Researcher: This site on a RES family NAD+ phosphorylase from Xanthomonadaceae mixes exposed backbone, greasy side chains and charges. How does a 64-residue minibinder make up for the water it displaces there?

The target is MIVATVGPEATYYRVLTPSWAFQPRSGAGAATKGGRFNRPGTHAVYLSAAPGTAIAEYGQAERLFSPGTLAGYRVTLARIVDFSGGYSPRWDALWRDWDCAWKDLWFRQRIEPPTWEMADLVLTSGAAGLAFPSTKQPSGENLVIYPDVLSVGDAFEVHDPEGLLPRDRASWHDQA

The starting binder is NDDDRASQRIEVIWPDGSTTELRVLETPGRSLRDVVEEVVEFFYEEARREFGADDDEVEIRLVR

The predicted pose of the binder on its target:
């Protein structure tokens, strides 16, 4: 596997829903039903390297009446698996299926997607994240962060110096 | 004042009448204006890709 360092303080993006804007570092949403690169029960935070990529990842499934907030994150990770170039023969053949229809496999066919085995390999390697290509925006790149396995000195923090994101569920109605 | 705001709301009316609302925060190392311009261009590209729509067939509004 190819490994890399992120940062210090590299910029990544995410669209936050109103339900999760008070917990911008939470991987609990992805842990509930799983994600492309996390099994149900594993916390994961999905960020994108560009604003358009983050919007594409959000808007394809969630073009409903709930507004989202596009936020920037500062990210420092000592070790990630770098799959941002996509599949090539230098990768194990398992990685050929990185762009599988994981939701269809899991929710309709009841088959564990091969991307969950890839996530297991990433975590076993001691990496706290994985960079991978977007299936929603050509040339786009995503980063998944596993908050439960951050190393000393690793960090990802939302950039909100004006405090526009809610601090908790009860106070978000009056944030100015 | 509005020139120093840390966020911008964007409303999009798609060719099928559906809408998207997005608030954009400033980000590290980038002015809010530059990020918003990139987002607006993305929405025009999305309209072409998803609807085959020309720029005048989608409405993008910068809302205070």
């Amino acid at each position: 596997m190819i490994v890399a360092t992120v940062g210090p303080e590299a910029t990544y993006y995410r669209v936050l829903t109103p339900s999760w804007a008070f917990q911008p570092r939470s991987g609990a949403g992805a842990a509930t039903k799983g994600g492309r690169f996390n099994r149900p029960g594993t916390h994961a935070v999905y960020l994108s390297a560009a604003p358009g990529t983050a919007i594409a990842e959000y808007g394809q499934a969630e073009r409903l009446f709930s507004p989202g907030t596009l936020a920037g994150y500062r990210v420092t990770l000592a070790r990630i698996v770098d799959f941002s170039g996509g599949y090539s023969p230098r990768w194990d053949a398992l990685w050929r299926d990185w762009d599988c229809a994981w939701k269809d496999l899991w929710f309709r066919q009841r088959i564990e997607p091969p991307t969950w085995e890839m996530a297991d390999l990433v975590l076993t390697s001691g990496a706290a994240g994985l960079a991978f290509p977007s299936t929603k925006q050509p040339s786009g790149e995503n980063l998944v962060i596993y908050p439960d396995v951050l190393s000393v000195g690793d960090a990802f923090e939302v950039h909100d110096p004006e405090g526009l994101l809610p601090r908790d569920r009860a106070s978000w109605h009056d944030q100015a | 004042n509005d020139d120093d705001r840390a966020s911008q709301r964007i409303e999009v009316i798609w060719p099928d009448g559906s809408t998207t609302e997005l608030r954009v925060l400033e980000t590290p190392g980038r002015s809010l204006r530059d990020v918003v311009e990139e987002v607006v261009e993305f929405f025009y590209e999305e309209a072409r890709r998803e609807f085959g729509a020309d720029d005048d067939e989608v409405e993008i509004r910068l809302v205070r």

Modeller: Its second strand hydrogen-bonds to the backbone of target Gly68 and Leu70, its helix lies against target Ile55, and a loop reaches target Tyr13 and His159. All structures and binding effects here are computed, not measured.

Researcher: Would changing the binder's proline 28 and valine 39 to tyrosines likely compromise its hold?

Modeller: Yes, the predicted loss is large. Originally, loop residue Pro28 touches target Arg74 and His159, and helix residue Val39 meets target Ile55. The mutant has no reliable pose, so crowding by either ring is only a guess.

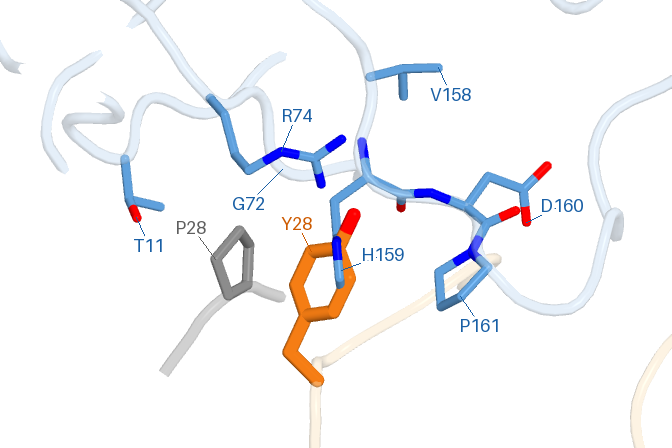
Proline 28 to tyrosine, overlaid on the earlier pose near target Arg74 and His159, with old side chains gray, new ones orange and target residues blue. In every panel, a dashed line is a polar contact in that particular model; the text follows the consensus of the predictions, so the two can differ.

Researcher: Are glutamate 21 to asparagine and leucine 22 to phenylalanine expected to enhance or reduce affinity?

Modeller: They are expected to reduce it. On the strand, position 21 trades contact with target Pro67 for a backbone bond to Gly68. Phe22 keeps leucine's target neighbours, Val15, Ile55, Gly68 and Leu70, while binder Trp14 leaves target Arg63. The rigid ring may fit less well, though neither change is isolated.

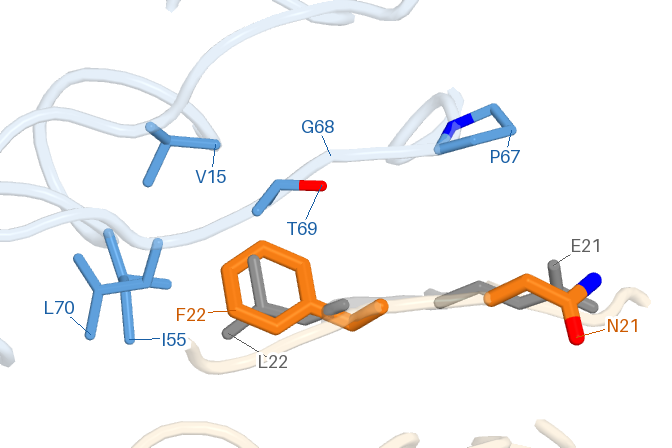
Leucine 22 to phenylalanine and glutamate 21 to asparagine, near target Val15, Ile55, Pro67 and Leu70.

Researcher: Characterise the predicted outcome of serine 18 to arginine with glutamate 26 to lysine.

Modeller: Binding improves in the model, making this the current lead. Strand residue 18 goes from grazing target Arg63 to no lasting contact, and binder Trp14 leaves Arg63 too. Loop residue 26, which only brushed target His159 and Pro161, now forms a salt bridge with Glu162. Reversing the charge beside that acid plausibly helps.

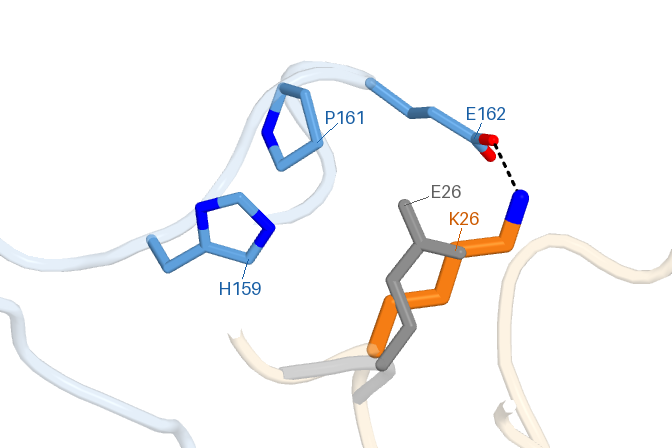
Glutamate 26 to lysine, near target His159, Pro161 and Glu162.

Researcher: Do alanine 6 to leucine and leucine 22 to alanine leave predicted affinity intact?

Modeller: No, predicted affinity drops sharply. Loop residue 6 still touches target Glu162, but Ala22 gives up target Val15, Ile55 and Leu70, merely skimming Gly68, which probably leaves a hydrophobic gap. Binder Val35 gains target Pro51, while the Lys26 salt bridge and binder Arg30's hydrogen bond to target Tyr13 disappear.

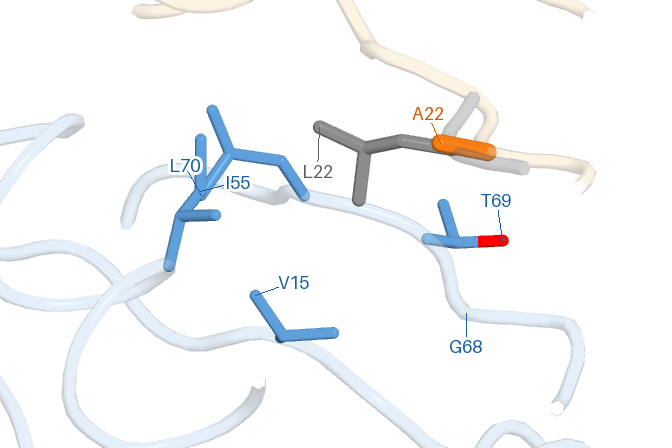
Leucine 22 to alanine, near target Val15, Ile55 and Leu70.

Researcher: In the model, do threonine 27 to valine and glycine 29 to histidine tighten or loosen the complex?

Modeller: They tighten the modelled complex and join the previous gains in the current lead. Val27 keeps threonine's contacts with target Tyr13 and Gly72, and a methyl may suit that spot better than a hydroxyl. His29 brushes target Glu9 and Thr11, where glycine made no lasting contact, and might stiffen the loop. Either change could be responsible.

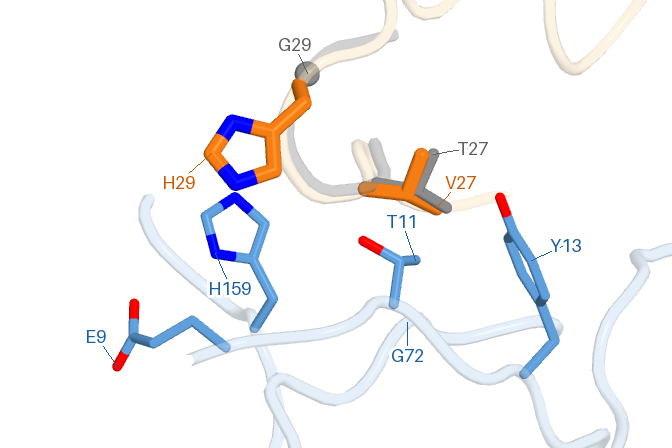
Threonine 27 to valine and glycine 29 to histidine, near target Glu9, Thr11, Tyr13 and Gly72.

Researcher: Would lysine 26 to arginine and valine 39 to isoleucine likely compromise the hold?

Modeller: Unlikely; the predicted hold stays about the same, so the current lead stands. Arg26 loses the salt bridge to target Glu162. Ile39 adds target Pro51 and Leu70 to its Ile55 contact, but binder Leu22 and Val24 lose Leu70. Gains and losses may cancel.

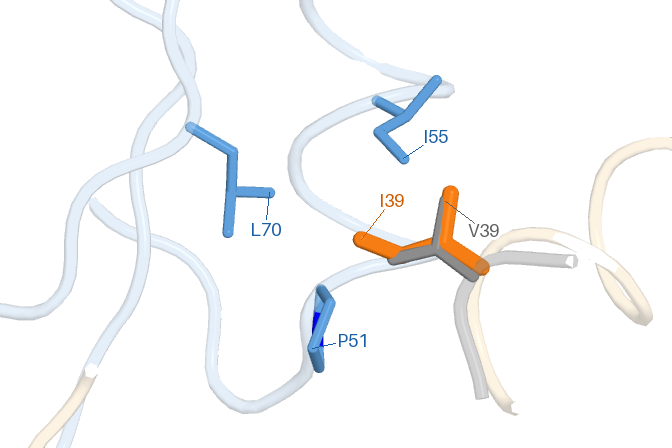
Valine 39 to isoleucine, near target Pro51, Ile55 and Leu70.

Researcher: Should we expect alanine 6 to arginine with proline 28 to asparagine to enhance or reduce affinity?

Modeller: Expect a reduction. Arg6 gains a salt bridge to target Glu162 as Lys26 loses its own. Asn28 keeps target Arg74 and His159 but loses proline's contacts with Thr11 and Gly72. Proline's compact ring may both fill that spot and brace the loop.

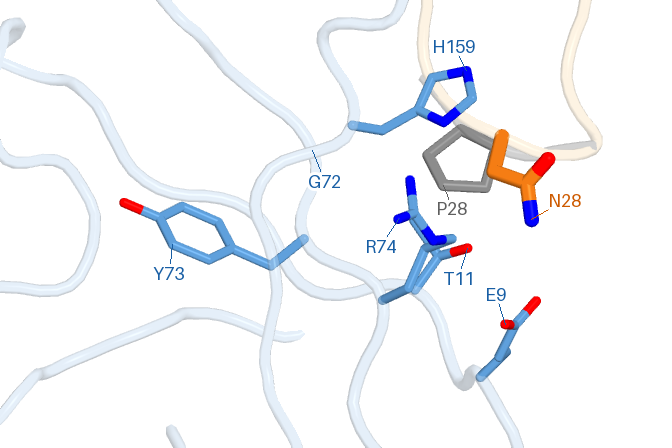
Proline 28 to asparagine, near target Thr11, Gly72, Arg74 and His159.

Researcher: Characterise the modelled outcome of glutamate 21 to aspartate with arginine 48 to lysine.

Modeller: Predicted binding is essentially unchanged. Asp21 retains the contact with target Pro67 and the backbone bond to Gly68, and helix residue 48 has no stable target contact either way. Both changes conserve charge.

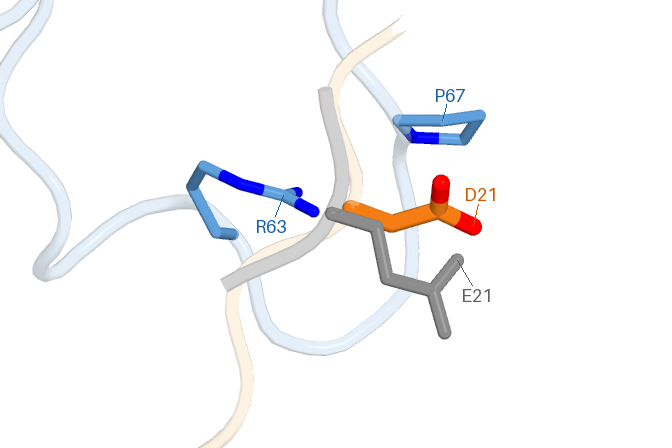
Glutamate 21 to aspartate, near target Arg63 and Pro67.

Researcher: Do alanine 6 to proline and arginine 23 to threonine preserve predicted affinity?

Modeller: Yes, it is intact in the model. Pro6 still touches target Glu162. Thr23 keeps the strand's bonds to target Gly68 and Leu70, which use backbone atoms and so need not depend on arginine.

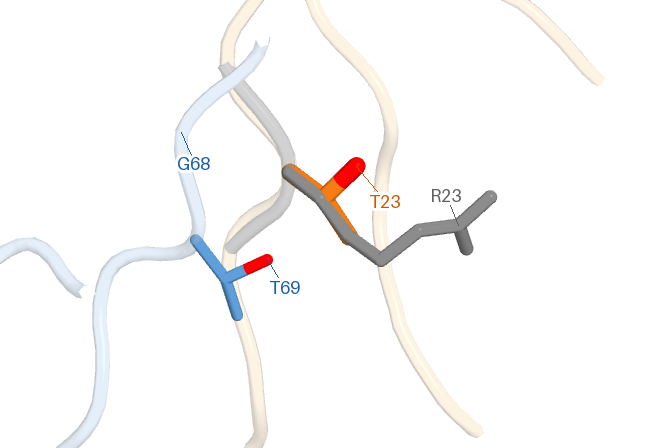
Arginine 23 to threonine, near target Gly68 and Thr69.

Researcher: Does alanine 6 to proline with aspartate 34 to serine tighten or loosen the modelled complex?

Modeller: Neither, by prediction. Pro6 keeps target Glu162, and helix residue 34 makes no lasting target contact before or after. Binder Lys26 settles against target Pro161 and Glu162 without evident benefit.

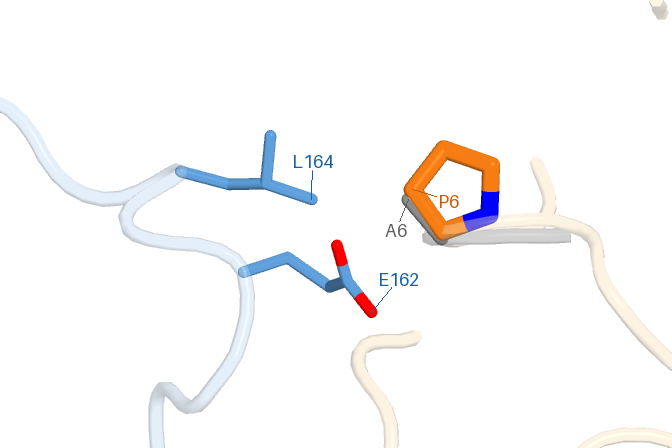
Alanine 6 to proline, near target Glu162 and Leu164.

Researcher: Would arginine 23 to threonine with valine 63 to leucine likely weaken the hold?

Modeller: Unlikely; the computed hold is similar. Thr23 keeps its backbone bonds and adds contact with target Thr69. Binder residue 63, on the third strand, engages the target in neither form.

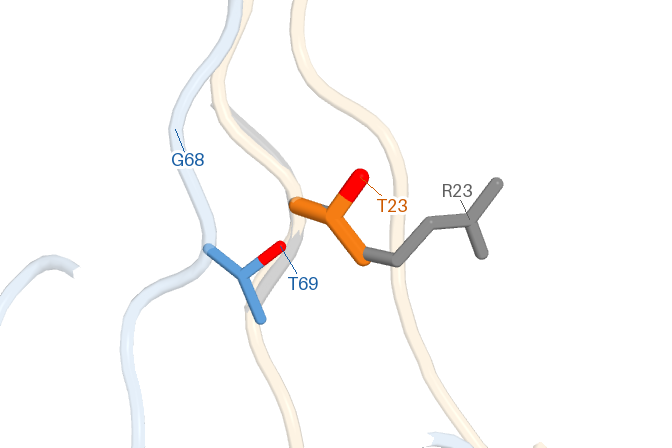
Arginine 23 to threonine, beside target Gly68 and Thr69.

Researcher: Are glutamate 21 to glycine and arginine 23 to histidine expected to raise or lower affinity?

Modeller: Neither is the expectation. Gly21 loses its bond to target Gly68 and only grazes Ser66, Pro67 and Gly68. His23 maintains the backbone pairing and touches target Thr69. Position 21 seems forgiving, which casts suspicion on Phe22 in the earlier mutant.

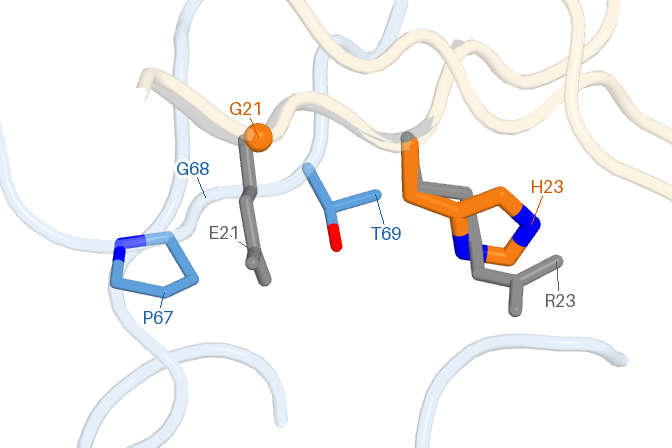
Arginine 23 to histidine and glutamate 21 to glycine, near target Pro67, Gly68 and Thr69.

Researcher: Characterise the predicted outcome of valine 24 to isoleucine with leucine 25 to asparagine.

Modeller: Modelled binding is about the same. Along the strand, Ile24 still meets target Leu70, and Asn25 keeps its backbone bond there while shedding target Thr69, Leu164 and Leu165. Binder Ala6 gains target Leu164, but binder Glu21 loses its Gly68 bond and Leu22 its Leu70 contact. The contacts don't explain why this costs so little.

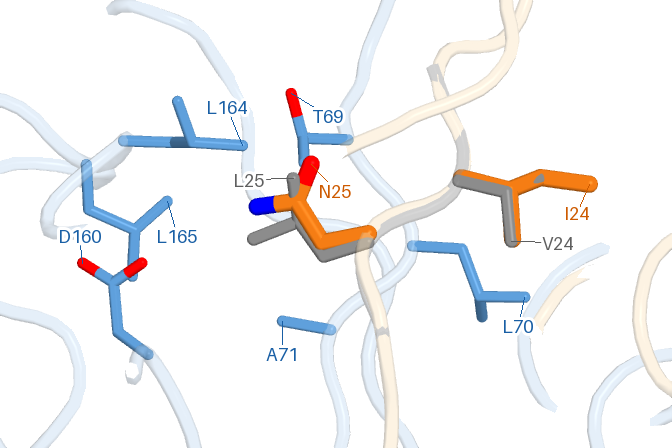
Leucine 25 to asparagine and valine 24 to isoleucine, near target Thr69, Leu70, Leu164 and Leu165.

Researcher: Does predicted affinity survive alanine 6 to arginine with arginine 23 to asparagine?

Modeller: Yes, predicted affinity is intact. Arg6 adds a salt bridge to target Glu162 and contact with Leu164, while Asn23 keeps the pairing and touches target Thr69. Arg6 being tolerated here suggests that Asn28 caused the earlier loss.

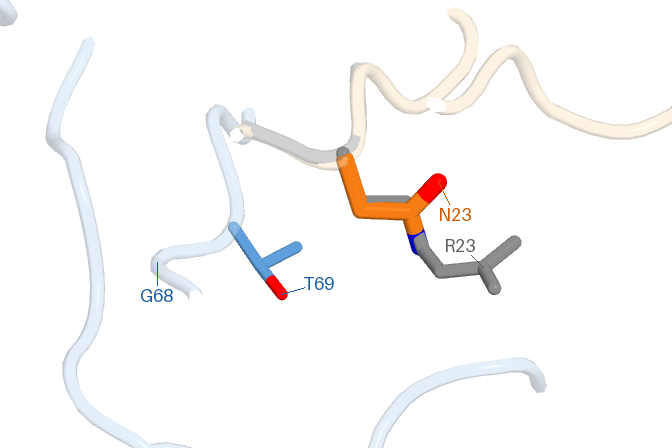
Arginine 23 to asparagine, near target Gly68 and Thr69.

Researcher: In the model, do arginine 30 to methionine and phenylalanine 42 to tyrosine tighten or loosen the complex?

Modeller: They loosen the modelled complex. In the loop, Met30 cannot replace arginine's hydrogen bond to target Tyr13. On the helix, Tyr42 keeps target Gly52, Ile55 and Ala56 but brings a hydroxyl to a nonpolar patch. Either could hurt. Binder Glu21 also loses its Gly68 bond, while Ala6 gains target Leu164.

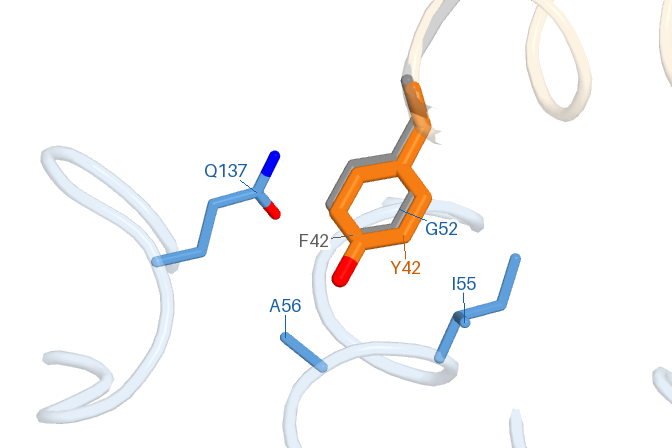
Phenylalanine 42 to tyrosine, near target Gly52, Ile55, Ala56 and Gln137.

Researcher: Would alanine 6 to lysine and arginine 23 to tyrosine likely compromise the hold?

Modeller: Unlikely; the predicted hold hardly differs. Lys6 touches target Glu162 as alanine did, and binder Lys26 now rests against it too. Tyr23 preserves the backbone bonds, apparently what matters here, and adds target Thr69.

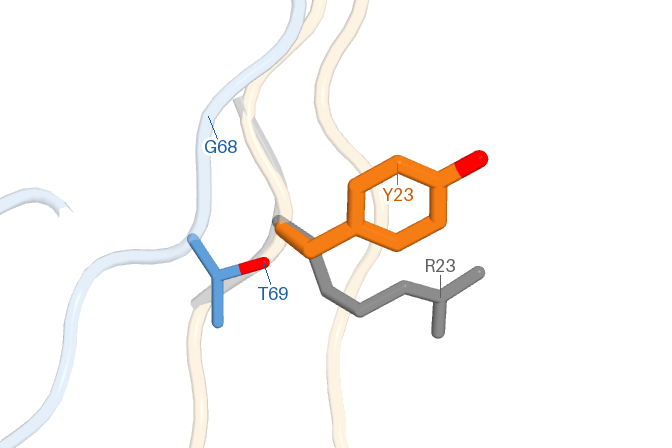
Arginine 23 to tyrosine, near target Gly68 and Thr69.

Researcher: Which design comes out best, and what does this target want?

Modeller: The best carries serine 18 to arginine, glutamate 26 to lysine, threonine 27 to valine and glycine 29 to histidine. It is predicted to bind better than the start, with a confidently modelled interface.

Its sequence is NDDDRASQRIEVIWPDGRTTELRVLKVPHRSLRDVVEEVVEFFYEEARREFGADDDEVEIRLVR

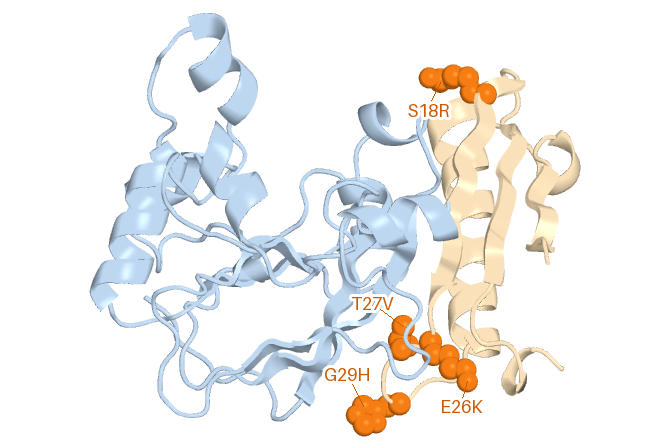
The final complex, with the target pale blue, the binder pale orange and changed side chains as orange spheres.

Modeller: The predictions favor backbone pairing from binder positions 23 and 25 to target Gly68 and Leu70, with leucine at 22 against target Val15 and Ile55. On the helix, they favor valine or isoleucine at 39 and phenylalanine at 42, covering target Ile55. In the loop, they favor a positive charge at 26 near target Glu162, valine at 27, proline at 28, histidine at 29, and arginine at 30 bonding to target Tyr13. Side chains at 6, 21 and 23 can vary widely.

Because changes come in pairs, individual credit is inferred. Still, the predictions argue against shrinking or enlarging Leu22, replacing Pro28, putting tyrosine at 39, or combining methionine at 30 with tyrosine at 42.